The target is a PH domain-containing protein from an Oscillospiraceae bacterium.

Target sequence: MLMLDFKNAFFLDLTLVHHSNFEHMVTPMLLEGETVLFAYHSLHNGVLFTTHRIFLMSMVGFVDRRRDVTALSYRRISAFSLETGKERHKDSAIEIAFKGLGKVRMEFAERESVPALCRLLSEKTM

Starting minibinder: SKRRKLALVVAEIVKKDGDESTRITVILDPTSELKNVSSSSSVSLLPILFGSLSSVSITLLSSKVVTEEDEDGKKTTRIRQLFRVERN

Here is the predicted structure of the unmutated complex.
């Protein structure tokens, strides 16, 4: 079990990608019937939203071959927020607060998928 | 069921120098009782966030507008709206 400090979890410059980029890291952990709905990556990080859970992935251990994968239940979400539209360099951001664990902030380099991701969050939490 | 049927939604809109930013926060385990206020609002992001749910009621609870002027005379308008969102 890997520990993650949720108070400082930031996933910047996320771009929507095909889930095959992370398939080898998460496929052994997927439940029967669990499929990846959205996959995002940045230089060192990945975020996967599945039918069942959210996977947070760190590739910082790539140099030393350590890869950190954390699975978080939609049911642990106590709040989420969407930020949009700002002068200068802000497209969209989502913050998710997990009860008893902390907050994760995601900033998206492109915002085309963000409305659909927000709809998924509503569907999985309400 | 473990799914929540009630959320408090806070919409914060900041307008400054022709720019606009919006933050929508959905609070899934509100700790206080929400009072009903009969009114409606057209915040364009709310249908996007909740439109896939089969039966949702969105009620505006309050709306506050504050305009501040800095020392250069530039105005910032902050709009804060609270909504009750219920899944039927």
């Amino acid at each position: 079990m890997l520990m993650l400090d949720f108070k400082n979890a930031f996933f910047l410059d996320l771009t929507l990608v095909h889930h095959s980029n992370f398939e080898h890291m998460v496929t052994p952990m997927l439940l029967e019937g669990e499929t990846v709905l959205f996959a995002y990556h940045s230089l060192h990080n990945g975020v996967l939203f599945t039918t069942h859970r959210i996977f947070l992935m760190s590739m910082v251990g790539f140099v030393d071959r350590r890869r950190d994968v954390t699975a978080l239940s939609y049911r642990r979400i106590s709040a989420f927020s969407l930020e949009t539209g700002k002068e200068r360099h802000k497209d969209s951001a989502i913050e998710i607060a997990f009860k008893g664990l902390g907050k994760v902030r995601m900033e998206f380099a492109e915002r085309e998928s963000v409305p659909a991701l927000c709809r998924l969050l509503s569907e999985k939490t309400m | 069921s473990k799914r929540r049927k009630l959320a408090l939604v806070v919409a914060e809109i900041v307008k400054k120098d022709g720019d606009e930013s919006t933050r929508i926060t959905v609070i899934l385990d509100p700790t206080s009782e929400l009072k009903n206020v009969s009114s409606s609002s057209s915040v364009s992001l709310l249908p996007i966030l909740f439109g896939s749910l089969s039966s949702v009621s969105i009620t505006l609870l309050s709306s506050k507008v504050v305009t501040e002027e800095d020392e250069d005379g530039k105005k910032t308008t902050r709009i804060r709206q609270l909504f009750r969102v219920e899944r039927n």

All structures and binding outcomes described here came from computational prediction, and none was measured.

The first variant was S52G/V56S. In a binder loop, S52 lay against target E123 and hydrogen-bonded to it, while V56, in strand 4, had no steady contact with the target. The predicted affinity came out even with that of the starting design, which remained the running best. G52 only grazed target R119 and E123, and S56 made no steady contact. Elsewhere, binder E20 met target K86 and binder R3 left target M126. Either the serine's hydrogen bond was worth little, or the two changes offset each other.

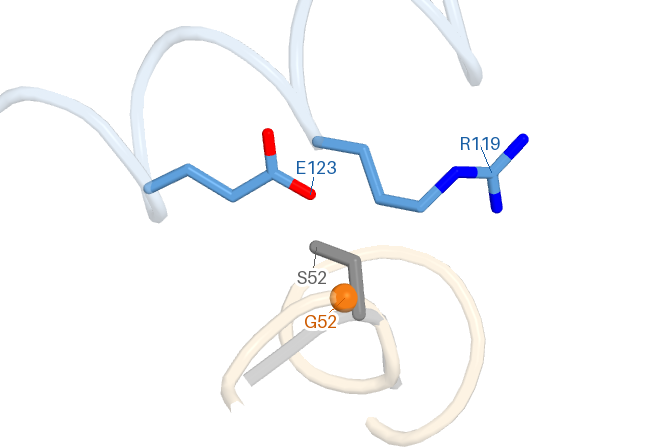
S52G beside target R119 and E123, with the old side chain in gray, the new one in orange and target residues in blue. Throughout, dashed lines are the polar contacts of just the one model drawn; the description keeps to bonds found in a majority of the models.

T22V altered binder strand 2, where T22 shared a backbone hydrogen bond with target T84. Predicted binding held steady, and the change was not kept. Valine preserved that bond, and binder E20 again settled against target K86. Pairing between strands uses main-chain atoms, so exchanging one β-branched residue for another probably made little difference.

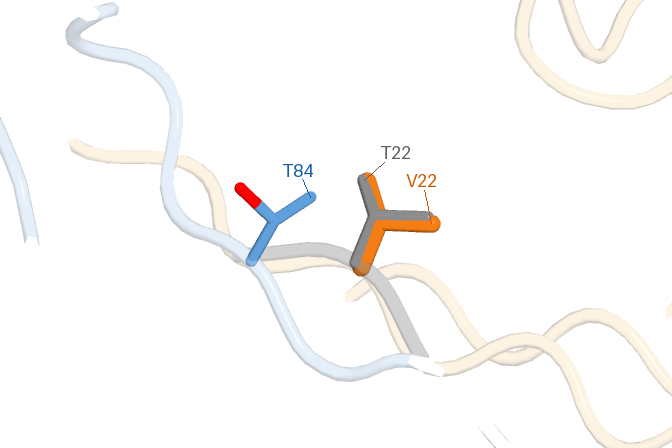
T22V next to target T84.

R3E/R23W replaced two binder arginines. R3, in the N-terminal loop, hydrogen-bonded to the backbone of target E123 and lay against M126. R23, in strand 2, rested on target E83 and formed salt bridges with E83 and E95. One would expect this variant to bind more weakly than the running best. It could not be placed on the target with confidence, so its contacts were unknown. A glutamate near target E123 and the loss of the salt bridges were both plausible liabilities.

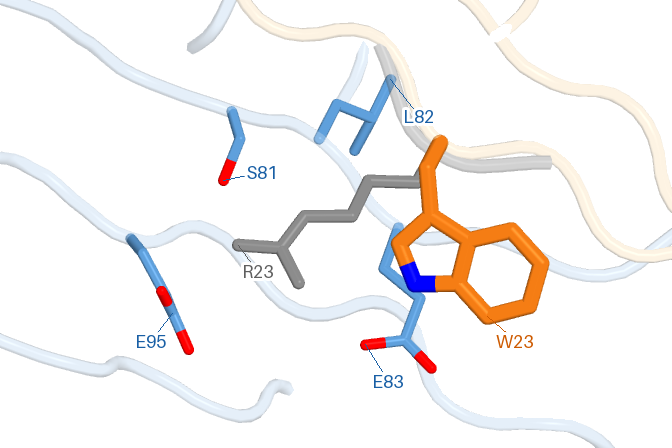
R23W with target S81, L82, E83 and E95.

K2E/R4E/A7M/R87L changed residues near both ends of the binder. K2 brushed target R75, and R4 hydrogen-bonded to the backbone of target R75 and I77. A7 in strand 1 and R87 in strand 5 both touched target M126, with R87 also bonding to its backbone. Computed scoring placed the variant far below the running best, and no reliable binding geometry emerged. Neither glutamate nor leucine can donate arginine's side-chain hydrogen bonds, and methionine may have crowded the space alanine filled, but the four effects could not be separated.

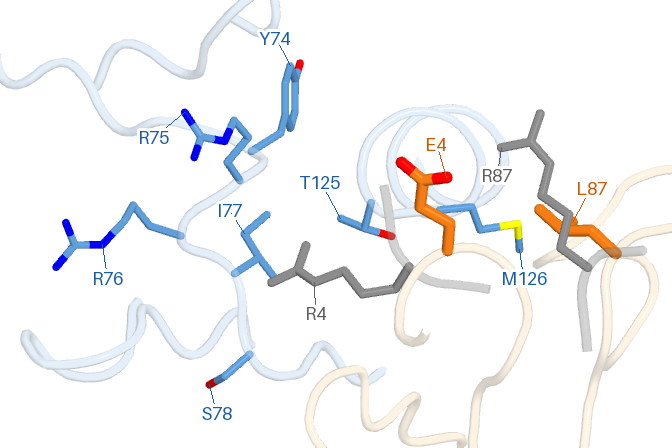
R4E and R87L with target Y74 through S78, T125 and M126.

In A7I/L28H, the alanine against target M126 was replaced together with a leucine of binder strand 2. L28 nestled among target I77, S78, F80 and T125 and paired with the backbone of S78. In the prediction, the variant behaved as a severely compromised binder. Its position on the target was uncertain. A polar histidine probably suited the largely hydrophobic site poorly, although the extra bulk at binder position 7 could also have been responsible.

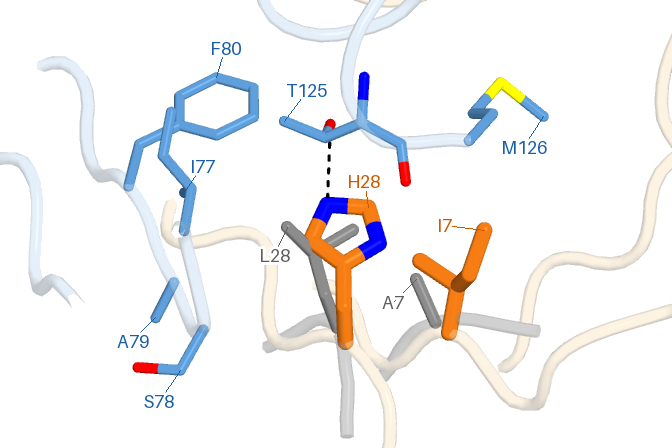
L28H and A7I with target I77 through F80, T125 and M126.

R23Q/I48L changed the arginine that bridged to target E83 and E95, along with I48, which lay in binder helix 1 against target P115. The computed affinity came out even with the running best, and neither change was adopted. L48 kept the contact with P115, whereas Q23 only skimmed target S81, L82 and E83. The salt bridges thus appeared dispensable, at least alongside I48L, perhaps because exposed ion pairs gain little over contact with water.

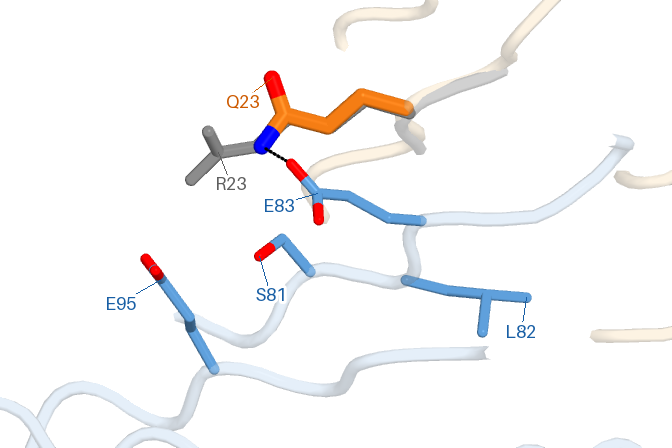
R23Q with target S81, L82, E83 and E95.

K2E/R3T/L6P/R87F returned to the binder's ends. K2 and L6 lightly touched target R75 and M126, respectively, while R3 and R87 lay against target M126 and bonded to the backbone of E123 and M126. Modelled binding deteriorated, and the predicted complex was too uncertain to interpret. The loss of arginine hydrogen bonds may have contributed. So may the proline in strand 1, since it lacks the amide hydrogen used in sheet pairing.

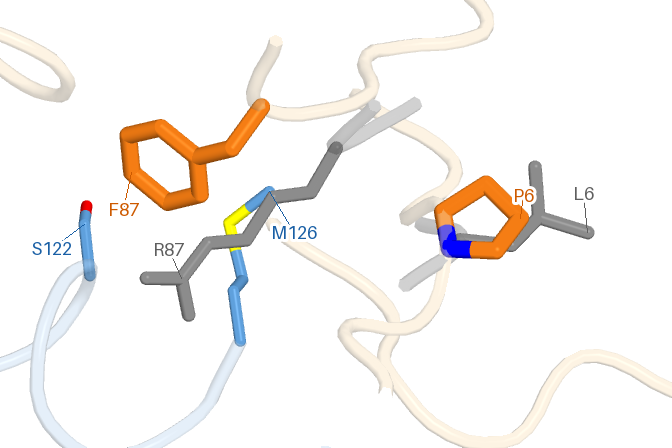
R87F and L6P near target S122 and M126.

S52G was then tried alone, removing the binder hydroxyl that bonded to target E123. This variant was expected to bind more tightly, and it became the running best. G52 barely reached target R119, but binder R4 now lay against target T125 and binder V85 against M126. Glycine allows backbone angles that other residues disfavor, and it may have let the loop settle more comfortably. The comparison with the first variant suggested that V56S had cancelled the benefit, possibly by weakening strand 4.

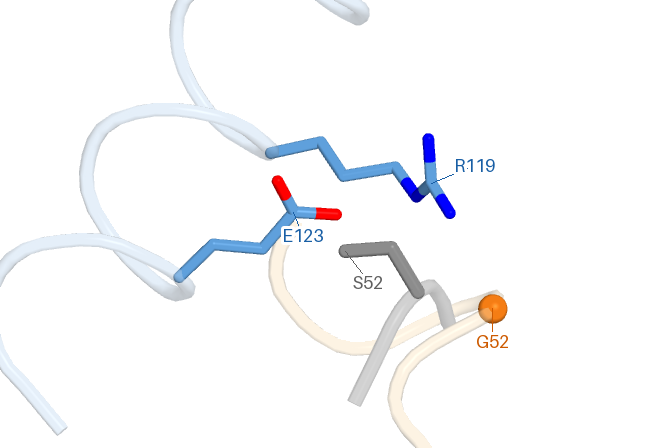
S52G with target R119 and E123.

T22V/T31D replaced the binder threonine paired with target T84 and a loop threonine with no steady target contact. Predicted scoring put it below the running best. V22 retained the backbone bond, and D31 stayed clear of the target. Binder L53 gained contact with target M126, while binder R4 no longer rested on T125. Because T22V had been neutral on the starting design, suspicion fell on T31D, though the contacts offered no clear mechanism.

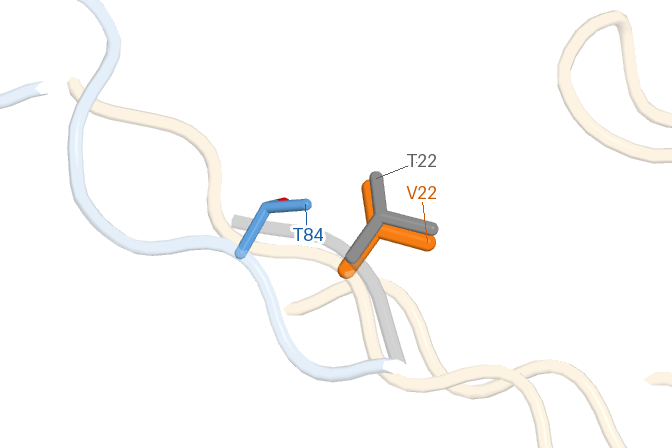
T22V beside target T84.

S21A/L49F involved binder strand 2 and helix 1. S21 just reached target T84 and G85, while L49 lay against target C118 and hydrogen-bonded through its backbone to S122. The variant behaved in the model as an improved binder, and both changes entered the running best. A21 remained peripheral. F49 kept leucine's contacts and extended to target F80 and L82, and binder L28 gained target M126, although binder R4 lost its packing on T125. The larger ring probably filled the hydrophobic surface between the target's strand and helix more completely, but it was not tested apart from S21A.

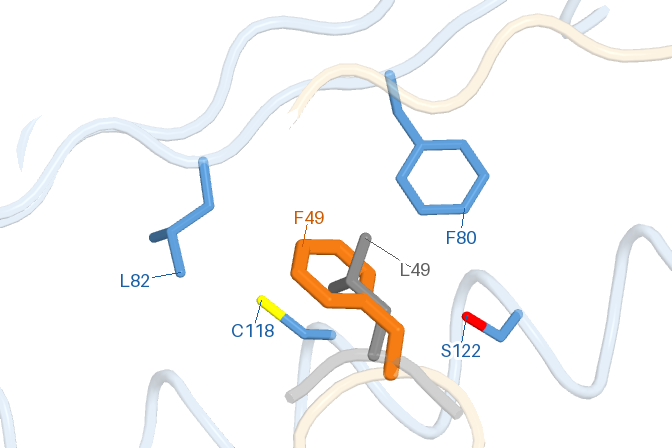
L49F with target F80, L82, C118 and S122.

L6A/E20S shortened two binder side chains. L6 grazed target M126, and E20, in strand 2, paired with the backbone of target K86. The predicted affinity came out behind the running best. S20 preserved the pairing, but A6 had no steady target contact. Binder R4 also lost a backbone bond to target T125, binder L28 left M126, and binder L53 left S122. Trimming the leucine may have loosened the fit around the target's C-terminal end, and serine gave up any charge attraction to K86.

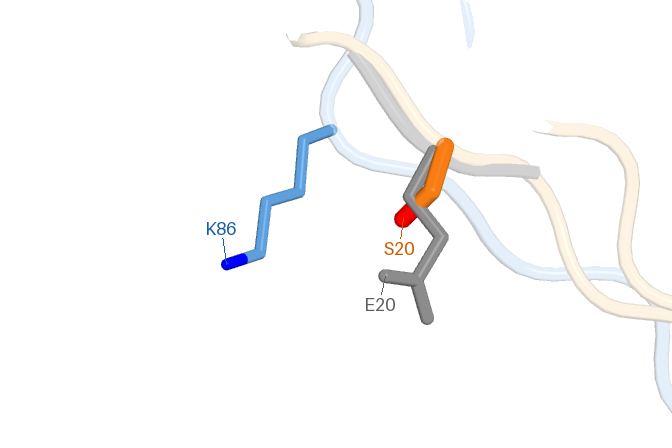
E20S next to target K86.

A21V/F50Y enlarged binder A21, which skimmed target T84 and G85, and added a hydroxyl to F50, which sat in helix 1 against target S122 and M126. Computed binding deteriorated relative to the running best. V21 reached target E83, but Y50 retained only S122. Binder R3 and L28 also lost M126, and binder R4 lost its backbone bond to T125. A polar ring tip may have disturbed the cluster around the methionine, though the valine could have shared the blame.

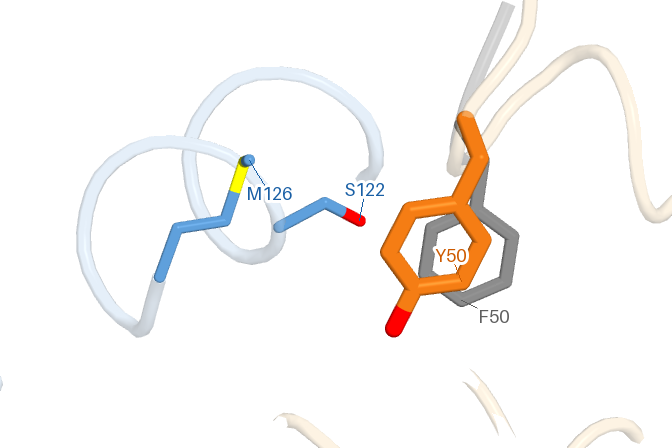
F50Y with target S122 and M126.

S1L/S42P changed two binder loop serines, of which S1 lightly touched target R75 and S42 had no steady target contact. Weaker binding than that of the running best was expected. L1 lay against target R75 and R76, while P42 made no steady contact. The added contacts did not explain the decline, which might have reflected proline's restriction of the loop.

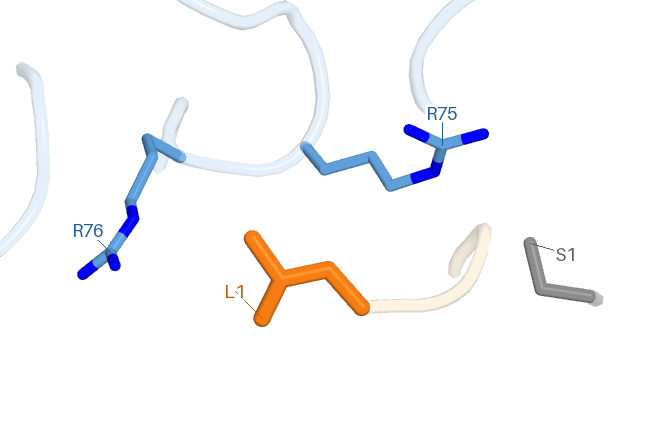
S1L near target R75 and R76, with the old binder laid onto the new pose.

G18N/T22N/R23F/L53T combined four binder changes. G18 brushed target K86, T22 paired with T84, R23 rested on E83, and the loop residue L53 lay against S122 and E123. Modelled scoring placed the variant below the running best. N22 and F23 kept their predecessors' contacts, but neither N18 nor T53 steadily touched the target. Binder R3 gained a bond to the backbone of target M126, while binder R4 lost its backbone bond to T125 and binder L28 left M126. The lost leucine packing was one plausible cause, and asparagine's low preference for strands was another.

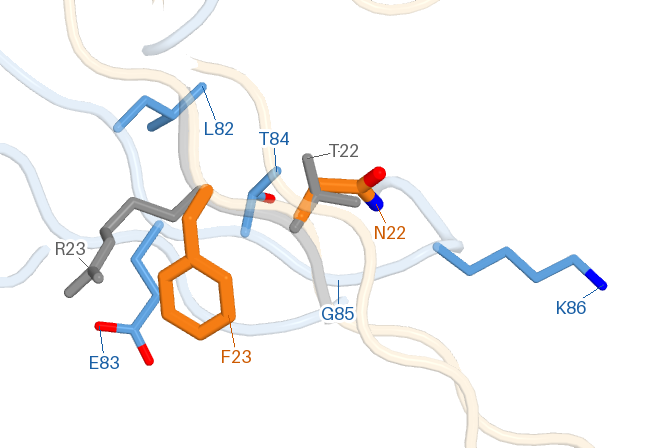
T22N and R23F along target L82 through K86.

P47N/I48P/S57K/T67E shifted a proline one place along binder helix 1 and put charges on strand 4. Of the old residues, only I48 steadily touched the target, at P115 and C118. The variant behaved as a better binder in the prediction and became the running best with all four changes. P48 lay against target P115, and the backbones of binder N47, P48 and G51 hydrogen-bonded with target R119, which binder L53 also touched. K57 and E67 stayed off the interface. Moving the proline may have reshaped the helix to engage R119, although an indirect contribution from the charges remained possible.

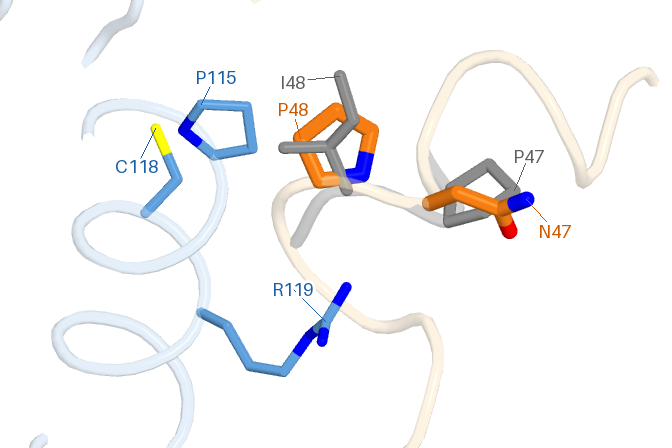
I48P and P47N with target P115, C118 and R119.

I24L/N36G changed I24, which paired with the backbone of target L82 from binder strand 2, and N36, a binder loop residue without steady target contact. Its computed affinity came out ahead, making it the running best. L24 kept the pairing, and G36 stayed away from the target. Binder P48 moved from target P115 to L82, binder F49 gained S81, and binder R3 bonded to the backbone of E123. Meanwhile, the backbone bonds from binder S1 to target R75 and from binder N47 to R119 disappeared. Helix 1 seemed to have settled toward the target's strand, an adjustment that either change might have allowed.

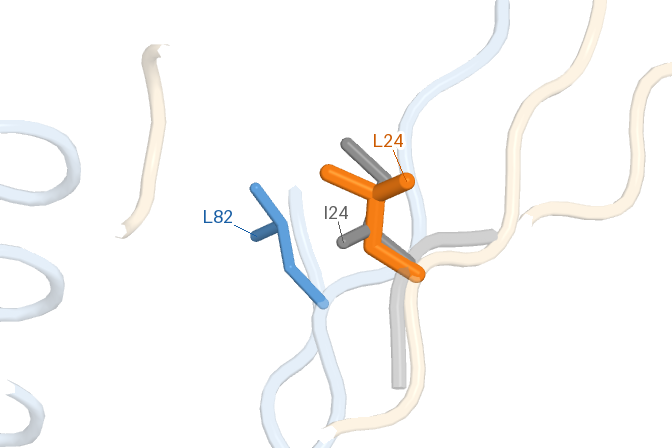
I24L beside target L82.

This design was the overall best and was predicted to bind far better than the start, with a confidently modelled interface. It carried S21A, I24L, N36G, P47N, I48P, L49F, S52G, S57K and T67E.

Final minibinder: SKRRKLALVVAEIVKKDGDEATRLTVILDPTSELKGVSSSSSVSLLNPFFGGLSSVKITLLSSKVVEEEDEDGKKTTRIRQLFRVERN

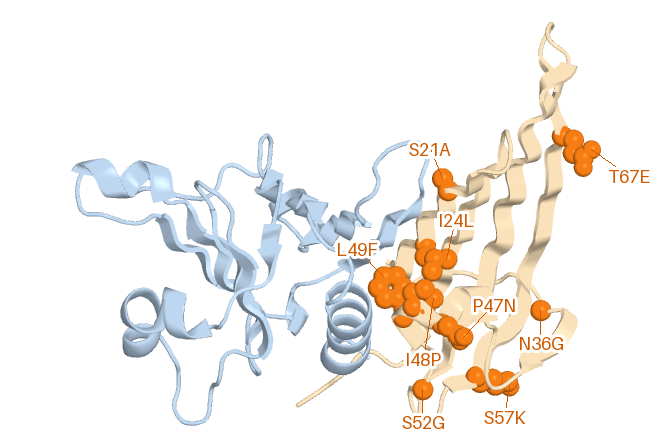
The whole final complex, with the target in pale blue, the binder in pale orange and side chains that differ from the start as orange spheres.

For this target, the predictions favored a binder strand that pairs through positions 22, 24, 26 and 28 with the backbone of target T84, L82, F80 and S78. That pairing tolerated threonine or valine at 22 and isoleucine or leucine at 24, and the salt bridges of binder R23 appeared optional. Beside the strand, the predictions favored hydrophobic side chains: leucine at binder 28 against target I77, F80 and T125, phenylalanine at 49 over F80, L82 and C118, and phenylalanine at 50 with a small alanine at 7 against M126. They also favored keeping binder R3, R4 and R87, which bonded to the target's backbone, and L53 against target E123. Glycine at binder 52 was the only gain isolated to one change, while proline at 48 succeeded as part of a group.

The predictions disfavored variants that replaced the arginines near the binder's ends, enlarged A7, shortened L6 or L53, or made positions 28 and 50 more polar. Each of those changes was tested in combination, so they are warnings and not individually established causes.